Editing a nanobody against dimethylamine corrinoid protein 1

The target is the B12-binding N-terminal domain of dimethylamine corrinoid protein 1 from Methanosarcina acetivorans.

Target sequence: MSKEELLQELAGAVITCKKDAVLAAVEKAKGELDPSEIIEKGLAAGMNEVGVLFERGKLFLPHVMMAADAMTAGVEALKDLMPEGSASSK

Starting nanobody, numbered sequentially rather than by an antibody scheme: EVQLVESGGGLVQPGGSLTLSCAASGSISSNNIMAWYRQAPGKKRELVAGIGRSGFADYADSVKGRFTISRDNAKNSVYLQMNSLRAEDTAVYYCAVLELSGFFFGHWGQGTLVTVSS

This is the structural model for those sequences.
């Protein structure tokens, strides 16, 4: 998959608040993108869009909280895939 | 950093009204939701209401129609008008700012006690 397709999948998984989809997208991206790209250009972009959708009345607070939880799981999975945890905080 | 100061709690009879206020200071990203949570003794903290910068508001079913959330973006302040209060509304009420830019962050106040008792 292209880098752009991987980033879109990461953001889309957060927007749909699907924790398993976020974890799968992170796994696909780990060998293609730097962790900072995965987080900042993928996962965080999804969270920004969740905020936009909330402001437009398209999403409600339970969805916002589930999206945040799904993103958190994805960030933690990146820490789990790294050599001995430079930023492990569980 | 971000600091939140709540006010307006107190003792009120059932059917009464109160207005809670909260001012946030410090640097907050433009993509945020201001919210009220509450925690009754022995219960989990629950979301009461949240409001975006546009004024779009969402409410827990238990308070819908009785509570109104509003915000003043220039003052970074959020308000909760509580009407038709019931004994089950007794709780410590917490102001929160939920930042949605980049990582998700929640900032919390110290809480203000609302007691609804006859």
């Amino acid at each position: 998959m292209s880098k752009e397709e991987l980033l879109q999948e990461l953001a889309g998984a957060v927007i749909t608040c699907k924790k398993d989809a976020v974890l799968a997208a992170v796994e696909k991206a780990k060998g293609e993108l730097d962790p900072s790209e995965i987080i900042e250009k993928g996962l965080a972009a999804g969270m920004n869009e969740v905020g936009v959708l909330f402001e437009r009345g398209k999403l409600f607070l339970p969805h916002v909280m589930m999206a945040a939880d799904a993103m958190t799981a994805g960030v933690e999975a990146l820490k789990d895939l790294m050599p001995e945890g430079s930023a492990s905080s569980k | 950093e971000v600091q939140l100061v709540e006010s307006g709690g107190g003792l009120v009879q059932p059917g009464g009204s109160l207005t809670l206020s909260c001012a946030a200071s410090g640097s907050i990203s433009s993509n945020n939701i201001m919210a009220w949570y509450r925690q009754a003794p022995g219960k989990k903290r629950e979301l009461v209401a949240g409001i975006g910068r546009s004024g779009f508001a969402d409410y827990a079913d238990s308070v819908k129609g009785r509570f109104t959330i509003s915000r003043d973006n220039a003052k970074n302040s959020v308000y909760l008008q509580m009407n038709s209060l019931r004994a089950e509304d007794t709780a410590v009420y917490y102001c929160a700012v939920l930042e949605l830019s980049g990582f998700f962050f929640g900032h919390w106040g110290q809480g203000t006690l609302v007691t609804v008792s006859s």

All structures and outcomes here are computed predictions, plausible but unverified by measurement.

1. The first mutant combines S54N and L100F. In the binder, S54 (CDR2) hydrogen-bonds to target E55, and L100 (CDR3) rests against the target's helical residues M47 and V64. Judged against the starting design, the pair confers diminished predicted binding and is dropped. F100 keeps leucine's partners and adds target G51, while N54 trades serine's hydrogen bonds for one to the E55 backbone. That trade may be costly, though this mutant alone cannot separate the edits.

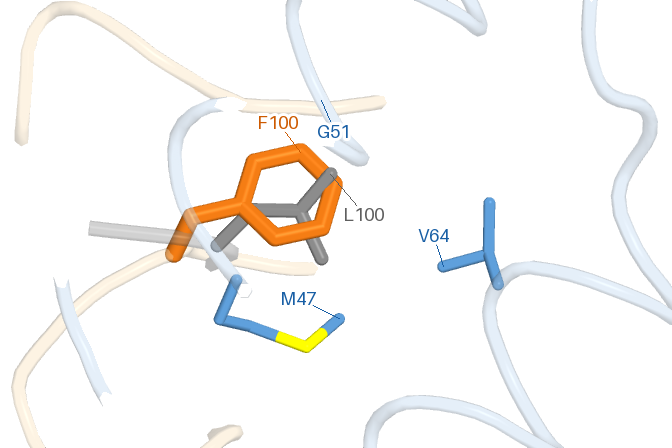
L100F beside target M47, G51 and V64, with the old side chain gray, the new one orange and target residues blue. Each close-up shows one of several predicted models, with close polar atoms joined by dashes; the description keeps to bonds found in a majority of the models.

2. Here L100F comes alone, replacing the leucine that touches target M47 and V64. Introducing it is predicted to leave binding about the same, so the starting design remains the incumbent. The ring again reaches target G51, without evident benefit. This points to S54N as the likely liability in the first mutant.

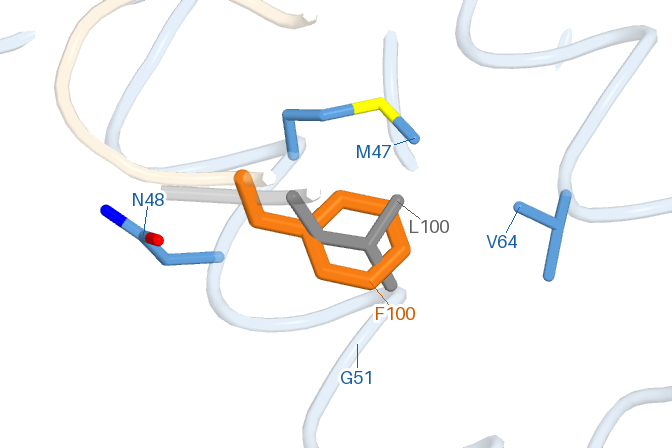
L100F with target M47, N48, G51 and V64.

3. S54Y and D58N alter the serine bonded to target E55 and a CDR2 aspartate that touches target F60 and L61 and hydrogen-bonds to the L61 backbone. Applied together, they yield a looser predicted binder and are discarded. Y54 keeps only the backbone hydrogen bond, N58 loses L61, and binder F56 leaves target F54. Aspartate probably accepts a bond from the backbone NH better than asparagine does, but either edit could be responsible.

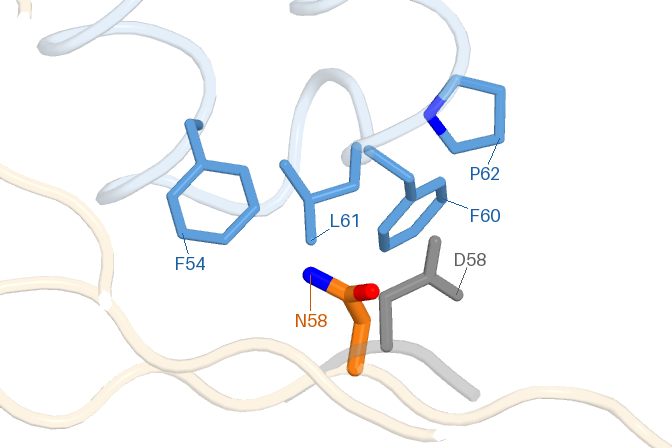
D58N with target F54, F60, L61 and P62.

4. E99D, L100A and F104Y all fall in CDR3. E99 has no stable partner, L100 meets target M47 and V64, and F104 lies against target M65 and A68. Carrying these edits, the binder will probably attach less firmly, by prediction, so the incumbent stays. A100 exchanges V64 for target N48, and Y104 retains only A68. Reduced hydrophobic coverage is a plausible cause.

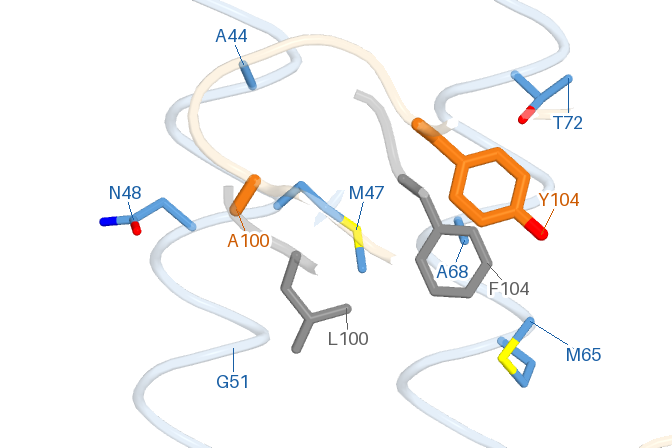
L100A and F104Y with target residues including M47, N48, M65 and A68.

5. G102F enlarges a CDR3 glycine that grazes target A44 and M71. Judged against the incumbent, it confers essentially no change in modelled binding and is not kept. F102 only brushes M71, while its neighbors shift their contacts. The ring apparently buries too little to matter.

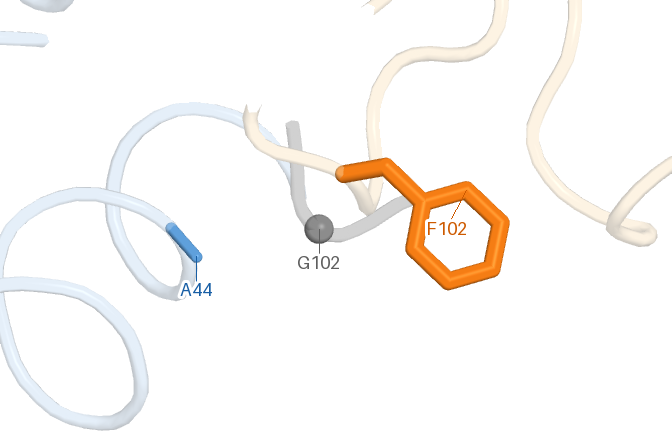
G102F with target A44.

6. L100S puts a small polar residue where leucine contacts target M47 and V64. Introducing it will probably lower predicted binding, and leucine stays. S100 hydrogen-bonds to target N48 but loses V64, and binder I33 and F104 lose target L61 and A68, respectively. The new bond seems insufficient to replace nonpolar bulk.

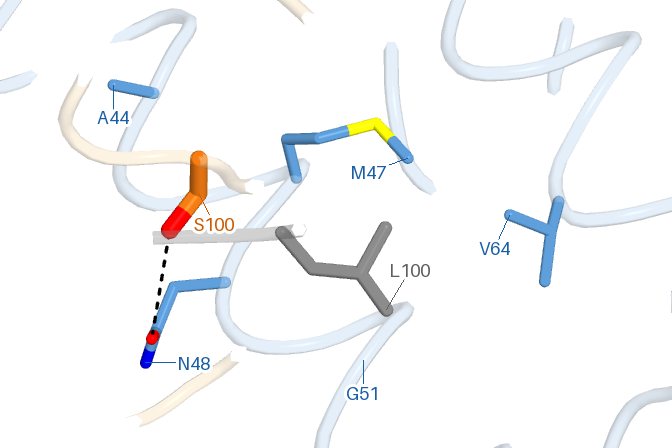
L100S with target A44, M47, N48, G51 and V64.

7. L100W swaps the same leucine, on target M47 and V64, for tryptophan. Applied to this binder, it yields a tighter predicted binder, which becomes the incumbent. W100 gives up V64 but covers target M47, N48 and G51 and hydrogen-bonds to N48. Glycine leaves a flat patch on the helix, and tryptophan likely benefits from covering it while also making a polar contact, whereas phenylalanine and serine each did only one of these.

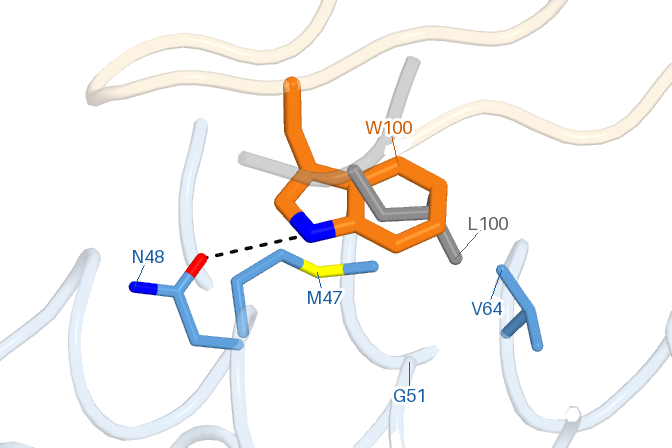
L100W with target M47, N48, G51 and V64.

8. This mutant has S54Q, F56R and W100T. S54 bonds to target E55, F56 in CDR2 lies against target F54, G57 and F60, and W100 covers target M47, N48 and G51. Carrying all three, the binder is expected to attach less firmly, so none is retained. R56 bonds to the backbone of target F54 and L59 but loses F60. T100 loses G51, and Q54 lacks serine's side-chain bond. The added hydrogen bonds may not repay the removal of two aromatic rings.

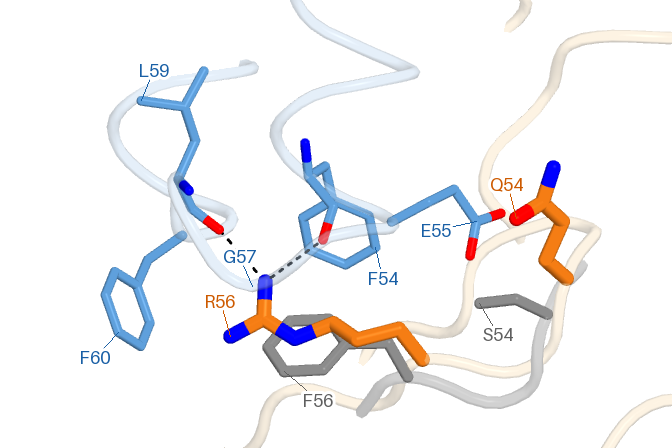
F56R and S54Q with target F54, E55, G57, L59 and F60.

9. G52H and D58V replace a CDR2 glycine that skims target F54 and E55 and the aspartate that holds target F60 and the L61 backbone. Judged against the incumbent, they confer greatly diminished predicted binding and are dropped. No reliable bound arrangement emerges, so contacts cannot explain the result. Histidine might crowd the interface, and valine's side chain cannot hydrogen-bond.

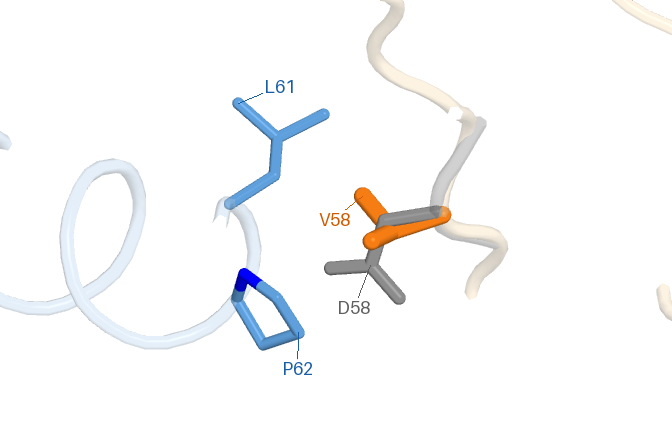
D58V near target L61 and P62, with the old binder laid onto the new pose.

10. Next come N31I, W100F and G106R. N31 in CDR1 grazes target N48, W100 covers target M47, N48 and G51, and G106 in CDR3 has no lasting contact. Introducing the trio is predicted to raise binding slightly, making this the incumbent. I31 settles on G51, F100 touches M47, G51 and target V64, and R106 just reaches target M65. Isoleucine may help cover the flat helix patch, though no edit is isolated.

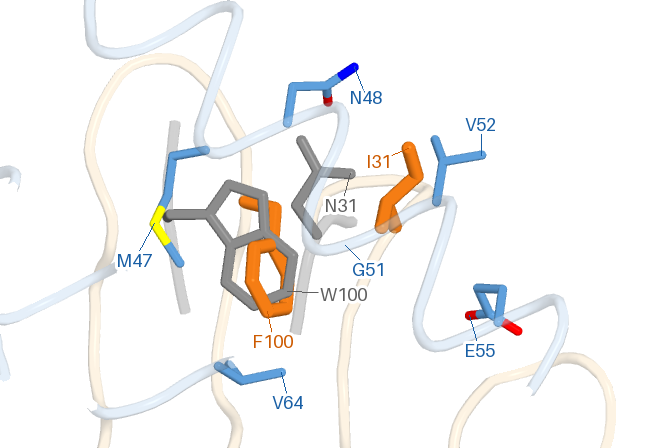
W100F and N31I with target M47, N48, G51, V52, E55 and V64.

11. G52A and F103V change the glycine near target F54 and E55 and a CDR3 phenylalanine resting on target I39. Applied to the incumbent, they yield a tighter modelled binder, and both carry forward. A52 now sits against F54 and E55, and V103 meets target M71, although binder S54 loses its side-chain bond to E55. A methyl group plausibly fills a small gap, but valine may contribute too.

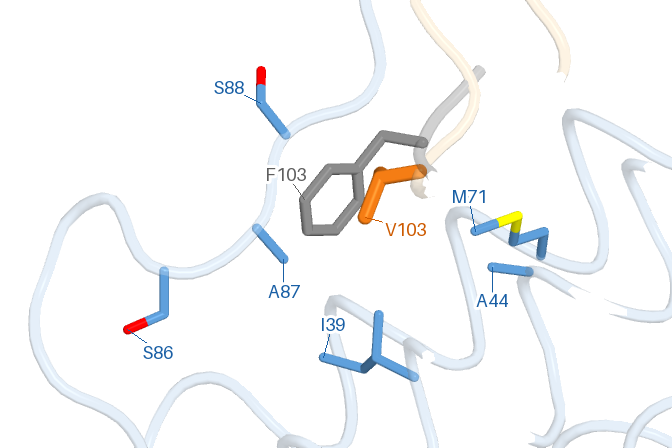
F103V with target residues including I39, A44 and M71.

12. S101G removes a CDR3 side chain at a position only lightly touching target N48. Carrying it, the binder is expected to attach slightly more firmly, and it takes over as incumbent. The backbones of G101 and G102 both hydrogen-bond to N48, and binder I33 gains target L61 and V64, while F100 and V103 shed some packing. Glycine's flexibility probably lets the loop turn its backbone toward N48.

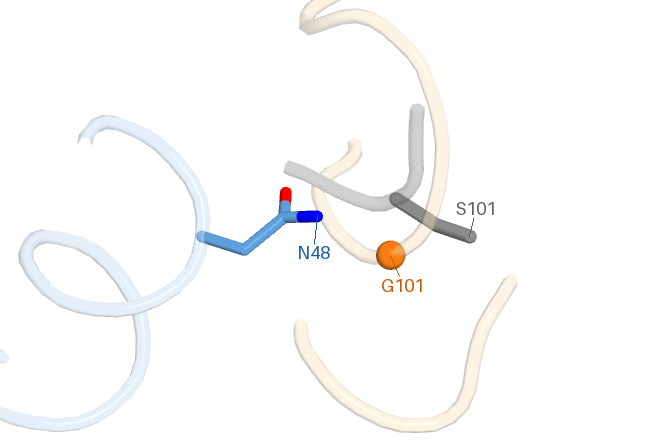
S101G with target N48.

13. I31N, F100S and G101S affect I31 on target G51, F100 on target M47 and G51, and G101, bonded to target N48. Judged against the incumbent, they confer sharply diminished predicted binding and are rejected. The binder can no longer be placed with confidence, leaving no contacts to interpret. Losing nonpolar cover and loop flexibility along one helix is a reasonable guess at the cause.

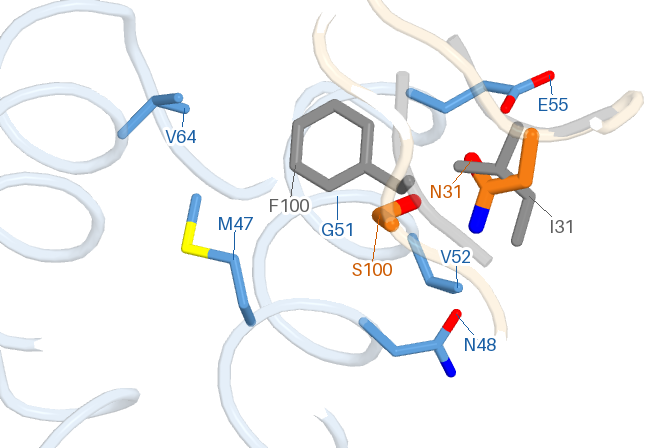
F100S and I31N with target M47, N48, G51, V52, E55 and V64.

14. Of the residues changed by S54N, A57T and E99D, only S54 steadily contacts the target, at E55. Introducing these edits is predicted to leave binding roughly intact, so the incumbent stands. N54 bonds to the E55 backbone, while T57 (CDR2) and D99 remain unengaged. Asparagine may be tolerated better than in the first mutant because serine's bonding to E55 has already changed, though the other edits could mask a cost.

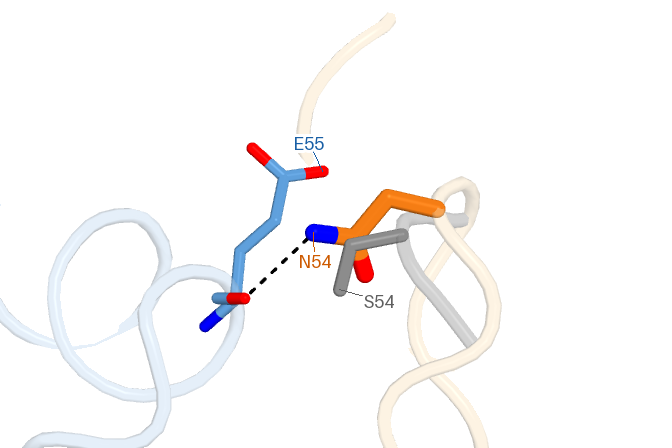
S54N with target E55.

The best design is mutant 12, carrying N31I, G52A, L100F, S101G, F103V and G106R. It is predicted to bind far better than the start, with a confidently modelled interface.

Final sequence: EVQLVESGGGLVQPGGSLTLSCAASGSISSINIMAWYRQAPGKKRELVAGIARSGFADYADSVKGRFTISRDNAKNSVYLQMNSLRAEDTAVYYCAVLEFGGVFFRHWGQGTLVTVSS

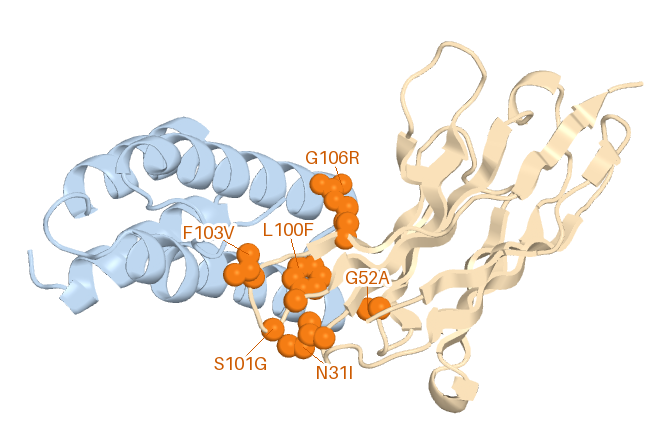
The final complex, with the target pale blue, the binder pale orange and side chains that differ from the start as orange spheres.

Overall, the predictions favor covering target M47 and G51 with a large hydrophobic residue at binder position 100, either tryptophan or phenylalanine accompanied by I31. Beside it, glycines at 101 and 102 offer backbone hydrogen bonds to target N48. Binder I33, L47 and F104 extend the nonpolar contact over target L61, V64, M65, A68 and M71.

In CDR2, the favored design has a small alanine at 52, R53 and S54 hydrogen-bonding to target E55, an aromatic F56 against target F54 and F60, and D58 holding the target's L61 backbone. The predictions argue against small or polar residues at 100. Replacing D58, or putting histidine at 52 or arginine at 56, also looks unfavorable, although that evidence comes only from combined edits.